The target was a DUF4286 family protein from Cytophagales.

Target sequence: MLGFITLIFVPGISQTSHMAAKPNETVWVVAYPVKASKRAQYERFVHEIFWPGAKKLSVAEQKIFKQTRILHPTKADADGYYSYLFIMDPVIKGADYDIASLLTKMYGEPKGKEYFKLFTDAVKPNSYKEYIVTQSKD

Starting minibinder sequence: MSEKRIIRVKDVDTGEVVEFEAILKDEDPDNPYWEVTKDGKTHKMTLQDGKWLVIYNGIVYELID

Predicted starting complex, target first:
């Protein structure tokens, strides 16, 4: 588990809480089951391609990434897959969350499609779990 | 049996009604969902607390019929 944390790489979740949903705002949690053999590929995709690519988007679109947390699993699920989470907190109304579309905006269609294959190849097909919820008053 | 159909959904905040193409996926009877499509993008609509919900472009939609 190597120090992929670099001070410069992390447009980090700061110590402030201004990225958190207010009461009744929508939070969207998505869990992608990743093949055990493809964990390194998935993590490289997310941290070295997808998140860094956000700087190629408009300032408004970069907010998608600023309001999304990436969580790594600590162990396998019962079926041997590793669930990686994206937490959109809050969800931005009107924003394009489609990974393929965002990759095309970042890198162009040929490269974006190539990078999207890294994601789809690592994830169990059509098996993500999701929760569409609202922030409580607490 | 899993025929494509047009469904109507509403923006839960504004009440705006839109249509998606949808196919019921019920191979696992404990976890049925709708595969919904709009503008060439496919999303999953799931039953949550008695309501069928999908997020599209950051907007939460609820199935009307």
């Amino acid at each position: 588990m190597l120090g992929f944390i670099t001070l410069i790489f992390v447009p980090g979740i700061s110590q402030t809480s201004h990225m958190a949903a207010k009461p009744n705002e929508t939070v969207w949690v998505v869990a992608y089951p990743v093949k055990a053999s493809k964990r390194a590929q998935y993590e490289r995709f997310v941290h070295e391609i997808f998140w860094p690519g956000a700087k190629k988007l408009s300032v408004a679109e970069q907010k998608i990434f600023k309001q999304t947390r990436i969580l790594h699993p600590t162990k396998a699920d019962a079926d041997g897959y590793y669930s990686y989470l994206f937490i959109m907190d809050p969800v931005i109304k009107g924003a394009d969350y489609d990974i393929a579309s965002l990759l095309t905006k970042m890198y162009g269609e040929p490269k974006g499609k190539e990078y999207f294959k890294l994601f789809t190849d690592a994830v169990k097909p059509n098996s993500y779990k999701e929760y569409i919820v609202t922030q409580s008053k607490d | 049996m899993s025929e494509k159909r047009i469904i109507r959904v509403k923006d839960v905040d504004t009440g705006e009604v839109v249509e998606f193409e949808a196919i019921l996926k019920d191979e696992d009877p404990d976890n049925p969902y709708w595969e919904v499509t709009k503008d060439g993008k496919t999303h999953k609509m799931t039953l949550q607390d008695g309501k069928w919900l999908v997020i599209y472009n950051g907007i939460v939609y609820e199935l009307i019929d």

All structures and outcomes described here came from computational prediction rather than measurement.

## Step 1: Binder position 35

Given aspartate in place of Glu35, the variant was expected to bind about as well as the starting design, which served as the first template. Neither acidic side chain, on the binder's third strand, kept a steady contact with the target. Binder Ile59 stopped resting against target Lys93 at no apparent cost. The substitution was not kept.

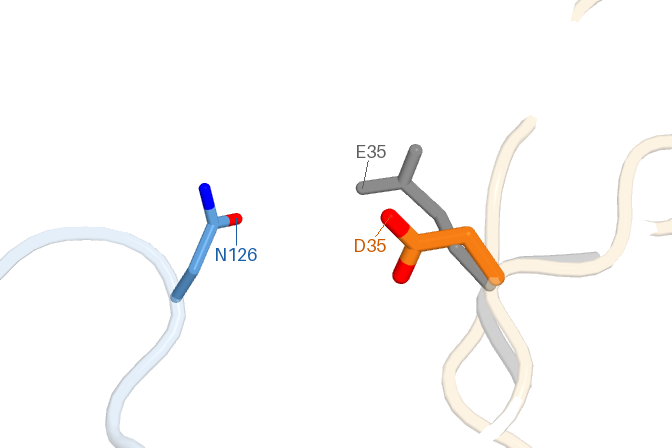
Aspartate (orange) in place of binder Glu35 (gray), with target Asn126 in blue. Dashes in these pictures mark polar contacts in a single prediction; some don't hold up in repeat predictions, and the text doesn't count them.

## Step 2: Binder position 11

Once asparagine was introduced in place of Asp11, predicted binding became neither tighter nor weaker. This first-strand position made no lasting contact with the target, whether charged or neutral. A hydrogen bond appeared between binder Thr46 and target Glu130 without a discernible benefit, and the template stayed unchanged.

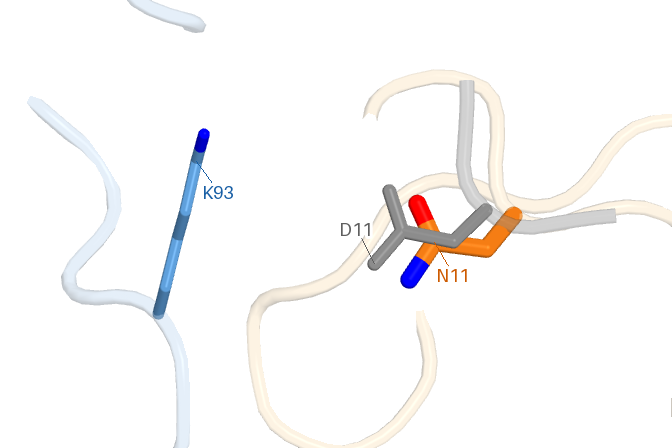
Asparagine in place of binder Asp11, shown with target Lys93.

## Step 3: Binder positions 1, 43, 45 and 57

The variant with glutamine in place of Met1, methionine in place of His43, leucine in place of Met45 and phenylalanine in place of Asn57 probably bound better, according to the prediction. Binder positions 1 and 45 had no steady target contact before or after, and position 43 continued to graze target Tyr128.

In a binder loop, Asn57 had formed backbone-to-backbone hydrogen bonds with target Gly94 and Ala95. Phe57 kept the bond to Gly94 and also lay against target Gly94 and Asp96. Elsewhere, binder Lys41 gained a hydrogen bond to target Ser101, while binder Ile59 lost its packing with target Lys93. The broad aromatic ring may have helped by covering the target loop, but this step could not separate the four substitutions. All entered the template.

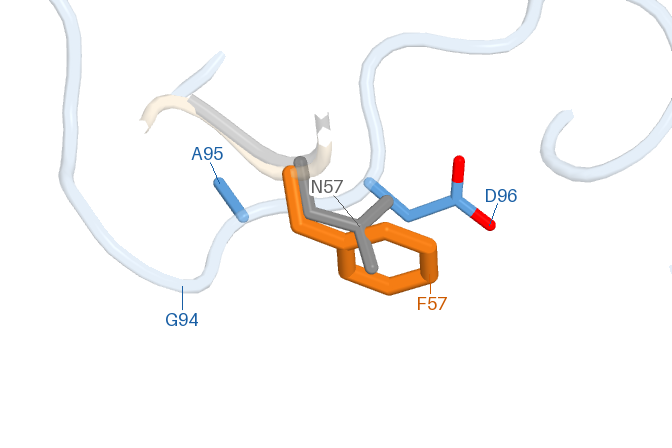
Phenylalanine in place of binder Asn57, with target Gly94, Ala95 and Asp96.

## Step 4: Binder position 49

The variant with asparagine in place of Asp49 gained predicted affinity and became the template. Neither loop residue engaged the target steadily. The neighbouring binder Gln48, however, gained a hydrogen bond to the backbone of target Glu130 while losing its packing with target Ile132, and binder Lys44 lost a backbone hydrogen bond to target Tyr128. Removing the charge may have helped indirectly, by repositioning Gln48.

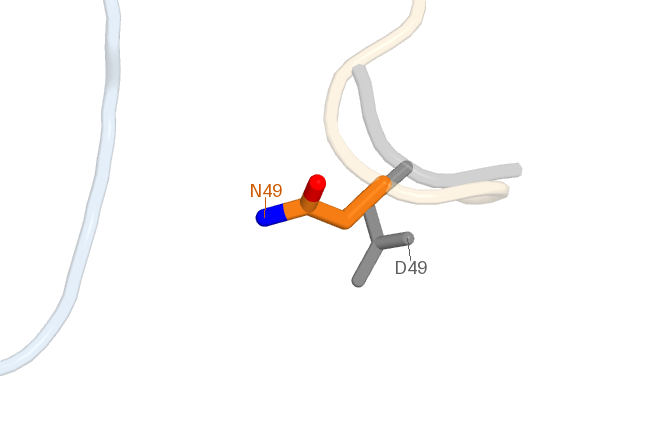
Asparagine in place of binder Asp49, with no target residue near enough to draw.

## Step 5: Binder position 59

With asparagine in place of Ile59, the binder was expected to bind about as tightly as before. Isoleucine, on the sixth strand, had no steady target contact in this template, and asparagine only brushed target Lys93 and Gly94. Binder Gly58 gained a backbone hydrogen bond with target Ala95 as binder Phe57 lost its packing against target Gly94, changes that may have cancelled out. Ile59 stayed.

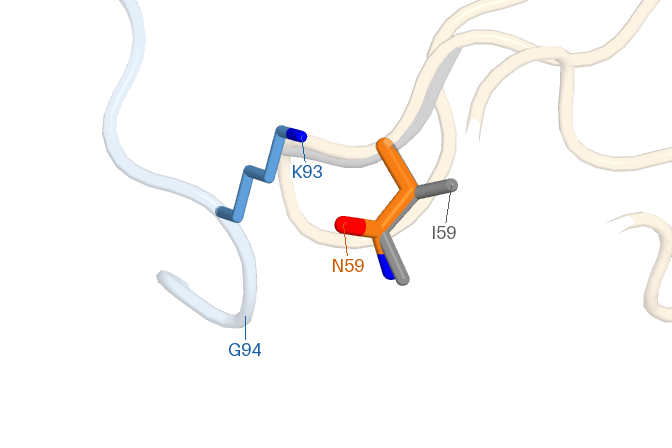
Asparagine in place of binder Ile59, with target Lys93 and Gly94.

## Step 6: Binder position 18

The prediction was that the variant with isoleucine in place of Val18 should bind more tightly than the template. Neither second-strand residue held a contact with the target. Binder Lys44 nevertheless recovered its backbone hydrogen bond to target Tyr128, and binder Gln48 settled against target Tyr131. The larger side chain perhaps adjusted the binder's own packing. Ile18 was carried forward.

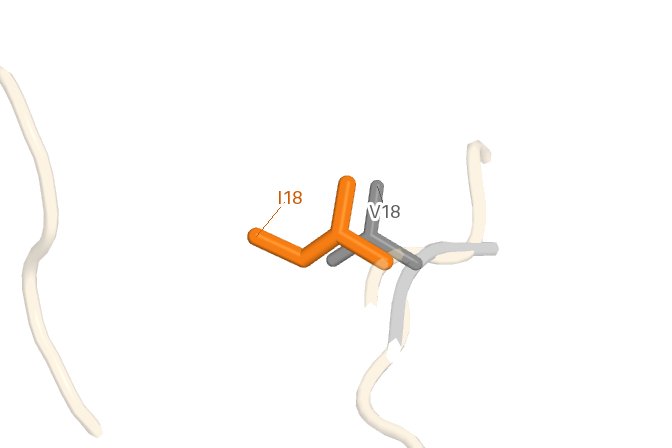
Isoleucine in place of binder Val18, with no target residue close enough to appear.

## Step 7: Binder position 24

Given phenylalanine in place of Leu24, the variant was expected to surpass the template in binding the target. This second-strand position had no steady target contact with either side chain, and nothing changed elsewhere in the interface, so the contacts did not explain the gain. Phe24 joined the template.

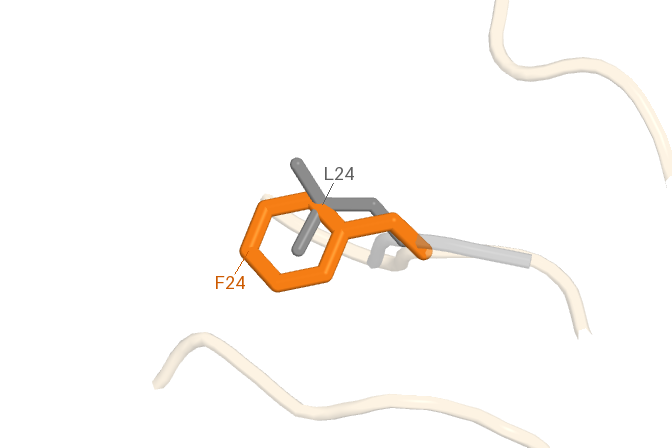
Phenylalanine in place of binder Leu24, with no target residue within drawing range.

## Step 8: Binder position 59

Once asparagine was again put in place of Ile59, now in the updated template, modelled binding became neither tighter nor weaker. Isoleucine had skimmed target Gly94, and asparagine skimmed target Lys93 and Gly94. Such marginal contact apparently did little to distinguish a hydrophobic side chain from a polar one. The template was retained.

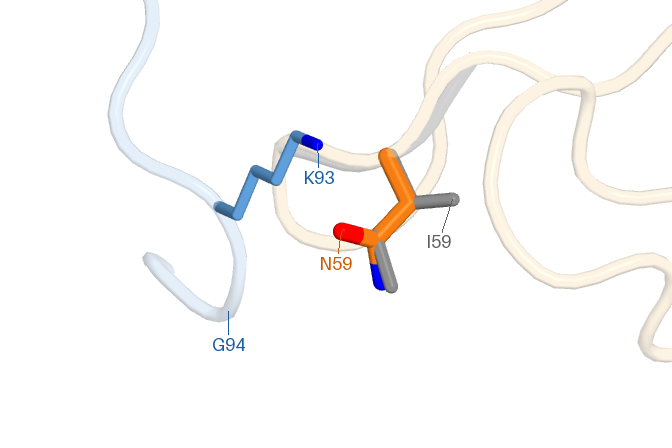
Asparagine in place of binder Ile59, beside target Lys93 and Gly94.

## Step 9: Binder position 35

The variant with leucine in place of Glu35 probably bound better, as judged by the prediction, and became the template. Both side chains made only glancing contact with target Asn126, leaving the gain unexplained by any new interaction. Since aspartate had made no difference earlier, a nonpolar side chain of moderate size may have suited this strand position better than an acid.

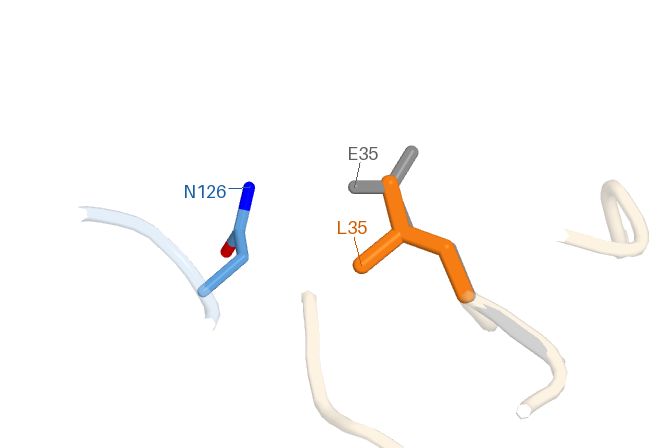
Leucine in place of binder Glu35, with target Asn126.

## Step 10: Binder position 44

The variant with arginine in place of Lys44 lost predicted affinity. From the fourth strand, lysine had hydrogen-bonded to the backbones of target Asn126 and Tyr128, and had also bonded to Tyr128 through its own backbone. Arginine still lay against Tyr128 but kept only the bond to that residue's backbone, while binder Gln48 lost its packing with target Ile132. Positive charge alone seemed insufficient, perhaps because the broad guanidinium group fitted less well than lysine's compact amine. Lys44 stayed.

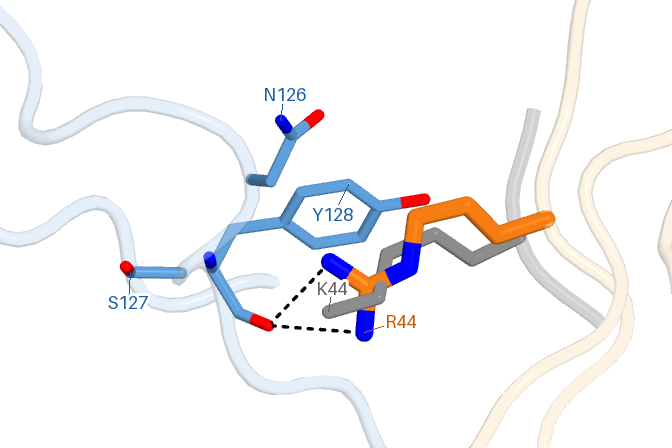
Arginine in place of binder Lys44, with target Asn126, Ser127 and Tyr128.

## Step 11: Binder position 48

With isoleucine in place of Gln48, the binder was expected to bind far less tightly. Glutamine, on the fourth strand, had hydrogen-bonded to the backbones of target Glu130 and Ile132 while lying against Tyr131 and Ile132. Isoleucine packed against Glu130 and Ile132 but had no polar group to supply those bonds, the likely cause of the decline. Binder Lys44 gained packing with target Asn126, whereas binder Thr46 and Val60 lost theirs with target Glu130 and Thr26, respectively. The substitution was discarded.

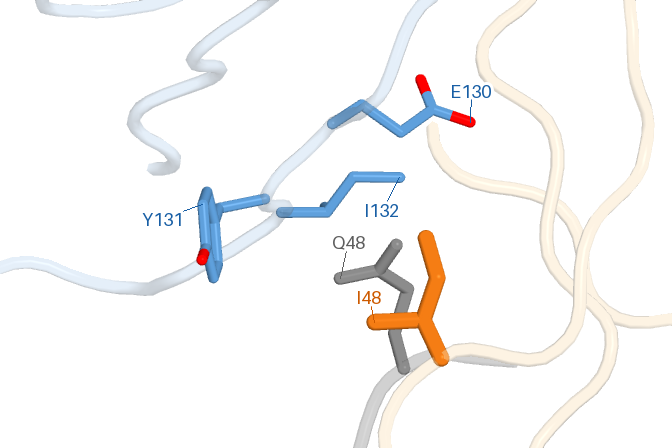
Isoleucine in place of binder Gln48, with target Glu130, Tyr131 and Ile132.

## Step 12: Binder position 58

The calculation indicated that the variant with alanine in place of Gly58 should bind far less tightly than the template. The loop glycine had shared a backbone hydrogen bond with target Ala95. Alanine lost it and pressed against target Val91 and Tyr97 instead. Binder Thr46, Gln48 and Val60 also lost their packing with target Glu130, Tyr131 and Thr26, respectively. Even a methyl group may have crowded the site or distorted the turn enough to shift the binder. Gly58 was retained.

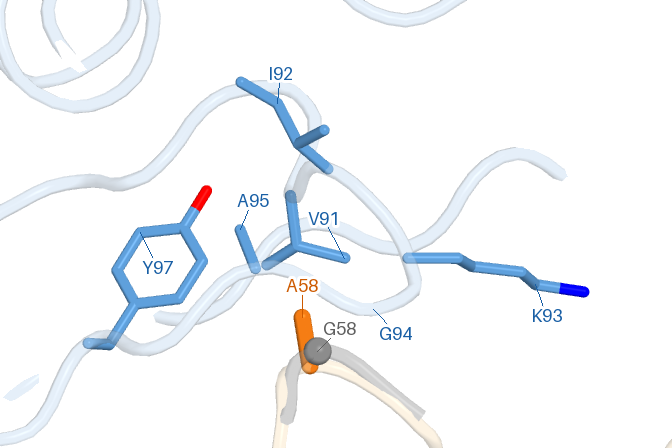
Alanine in place of binder Gly58, with target residues including Val91, Ala95 and Tyr97.

## Step 13: Binder position 57

Given isoleucine in place of Phe57, the variant was expected to fall short of the template in binding. The backbone hydrogen bond with target Gly94 survived, but the packing against target Gly94 and Asp96 did not. This single substitution suggested that a flat ring covered the target loop better than a branched aliphatic group. Phe57 stayed.

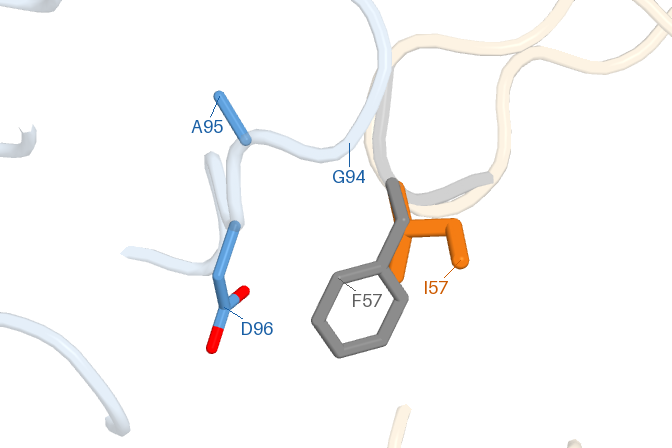
Isoleucine in place of binder Phe57, with target Gly94, Ala95 and Asp96.

## Step 14: Binder position 35

Once tyrosine was introduced in place of Leu35, predicted binding became much weaker. The faint contact with target Asn126 disappeared, and target Glu130 lost both its packing with binder Thr46 and its backbone hydrogen bond with binder Gln48. The ring, bulkier than anything else tried here, may have disturbed the neighbouring binder strand. The template kept Leu35.

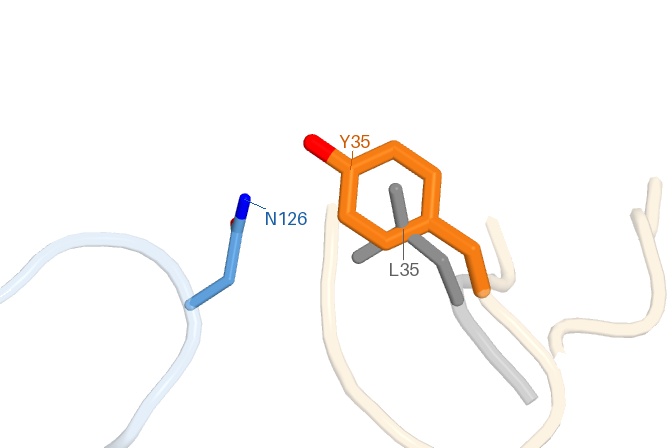
Tyrosine in place of binder Leu35, with target Asn126.

## Step 15: Binder position 48

The variant with lysine in place of Gln48 probably bound far worse, according to the model. Lysine formed a salt bridge with target Glu130 and lay against Glu130 and Ile132, but glutamine's hydrogen bonds to the target backbone were gone. Binder Thr46 also lost its hydrogen bond and packing with target Glu130, and binder Leu53 its packing with target Ile132. The new charge pair apparently could not repay these losses, and Gln48 remained.

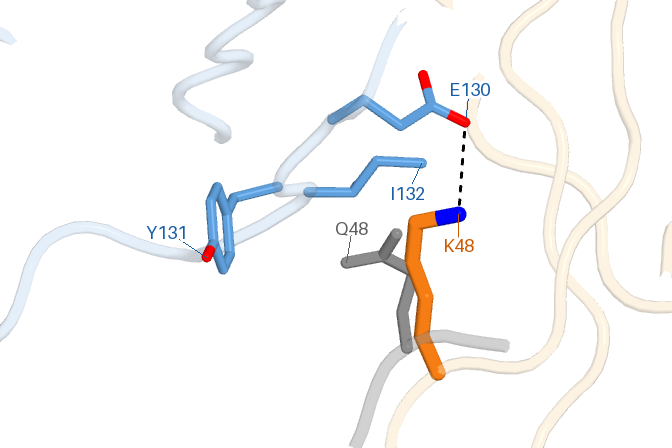
Lysine in place of binder Gln48, with target Glu130, Tyr131 and Ile132.

## Step 16: Binder position 59

The variant with leucine in place of Ile59 lost computed affinity. Isoleucine had only brushed target Lys93 and Gly94, whereas leucine rested against Lys93. At the same time, binder Gln48 lost its packing with target Tyr131 and Ile132. Because asparagine had been tolerated here, the cost more plausibly came from a shift caused by leucine than from a need for isoleucine itself. The template was unchanged.

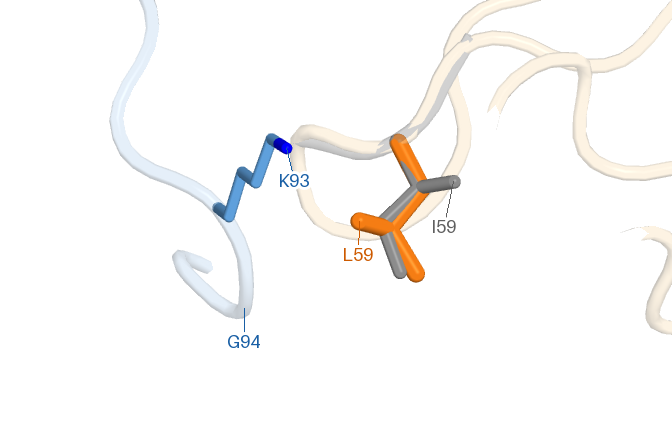
Leucine in place of binder Ile59, with target Lys93 and Gly94.

## Step 17: Binder position 48

With aspartate in place of Gln48, the binder was expected to bind much less tightly. The hydrogen bonds to the backbones of target Glu130 and Ile132 vanished, as did the packing, leaving only a slight touch on Ile132. Aspartate was shorter and lacked an amide donor. Nonpolar, basic and acidic replacements had now all lost the same bonds, pointing to glutamine's reach and amide as the useful features. Gln48 was kept.

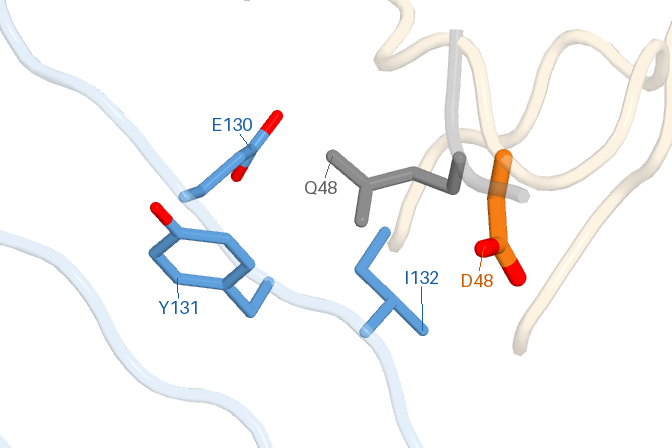
Aspartate in place of binder Gln48, with target Glu130, Tyr131 and Ile132.

## Step 18: Binder positions 31, 41, 44 and 53

For the variant with aspartate in place of Asn31, isoleucine in place of Lys41, glutamine in place of Lys44 and arginine in place of Leu53, the prediction was that it should bind far less tightly than the template. In a binder loop, Asp31 turned a faint contact with target Lys129 into packing and a salt bridge. On the fourth strand, Ile41 still lay against target Asp98 but lacked lysine's salt bridge to target Asp96 and hydrogen bond to target Ser101.

Binder Gln44 kept its packing and its own backbone's bond with target Tyr128, yet lost the bonds to the backbones of target Asn126 and Tyr128. On the fifth strand, Arg53 merely grazed target Glu130 and Ile132, where leucine had packed against Ile132. The losses seemingly outweighed the new salt bridge, although no single substitution could be blamed. None was kept.

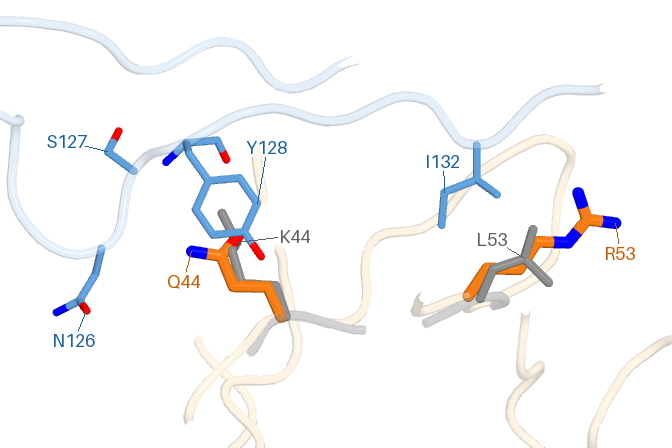
Glutamine in place of binder Lys44 and arginine in place of binder Leu53, with target Asn126, Ser127, Tyr128 and Ile132.

## Step 19: Binder position 55

Given lysine in place of Ile55, the variant was expected to fall far short of the template in binding. Isoleucine, on the fifth strand, had lain against target Trp28 and Ile132. Lysine kept those contacts and added a salt bridge to target Glu130, but binder Thr46 lost its hydrogen bond and packing with that glutamate, and binder Val60 moved from target Thr26 to Trp28. Placing a charge on a hydrophobic patch and displacing existing partners likely cost more than the bridge returned. Ile55 stayed.

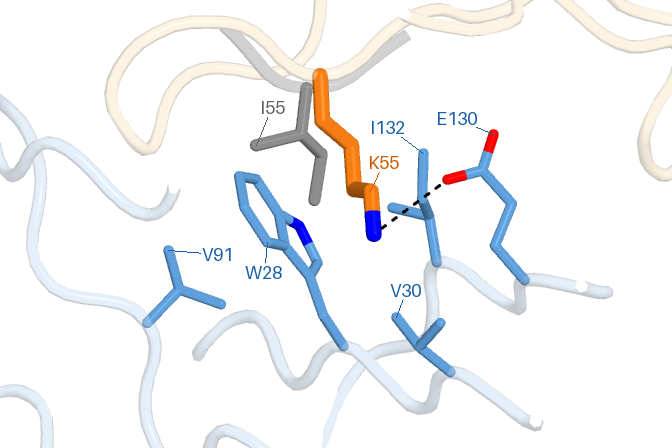
Lysine in place of binder Ile55, with target Trp28, Val30, Val91, Glu130 and Ile132.

## The final design

The best design was the template established in step 9, carrying the substituted residues Gln1, Ile18, Phe24, Leu35, Met43, Leu45, Asn49 and Phe57. It was predicted to bind far better than the starting design, and its interface was modelled with confidence.

Final sequence: QSEKRIIRVKDVDTGEVIEFEAIFKDEDPDNPYWLVTKDGKTMKLTLQNGKWLVIYFGIVYELID

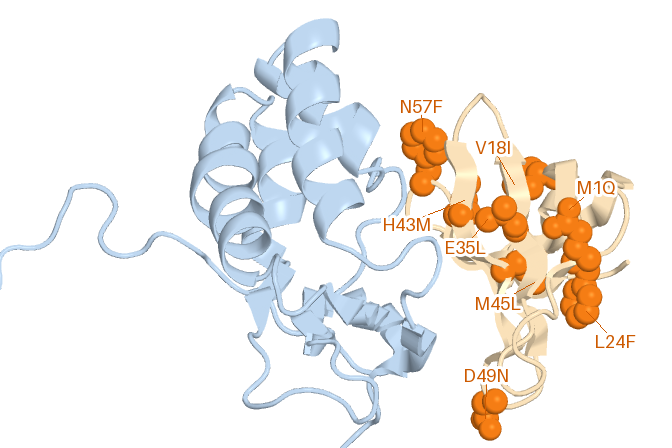
The whole final complex, with the target in pale blue, the binder in pale orange and the side chains that differ from the start as orange spheres.

The predictions favored a polar fourth strand in the binder. Gln48 bonded to the target backbone at Glu130 and Ile132, and Lys44 did so at Asn126 and Tyr128, where even arginine was a poorer fit. Binder Thr46 engaged target Glu130, and binder Lys41 met target Asp96, Asp98 and Ser101. Alongside, the aliphatic Leu53, Ile55 and Val60 of the binder covered the target patch formed by Thr26, Trp28 and Ile132.

At the target loop containing Gly94 and Ala95, the predictions favored an aromatic ring at binder position 57 and glycine at 58, each bonded backbone to backbone, while binder Asp13 paired with target Lys93. Outside the main contacts they favored binder Ile18, Phe24, Leu35 and Asn49, probably for indirect reasons.

The substitutions to avoid in the binder, by the same predictions, were loss of the amide at position 48, a positive charge at 55, even a small side chain at 58, a bulky ring at 35 and leucine at 59. Throughout, the predictions favored preserving hydrogen bonds to the target backbone and the packing around them over adding a salt bridge at their expense.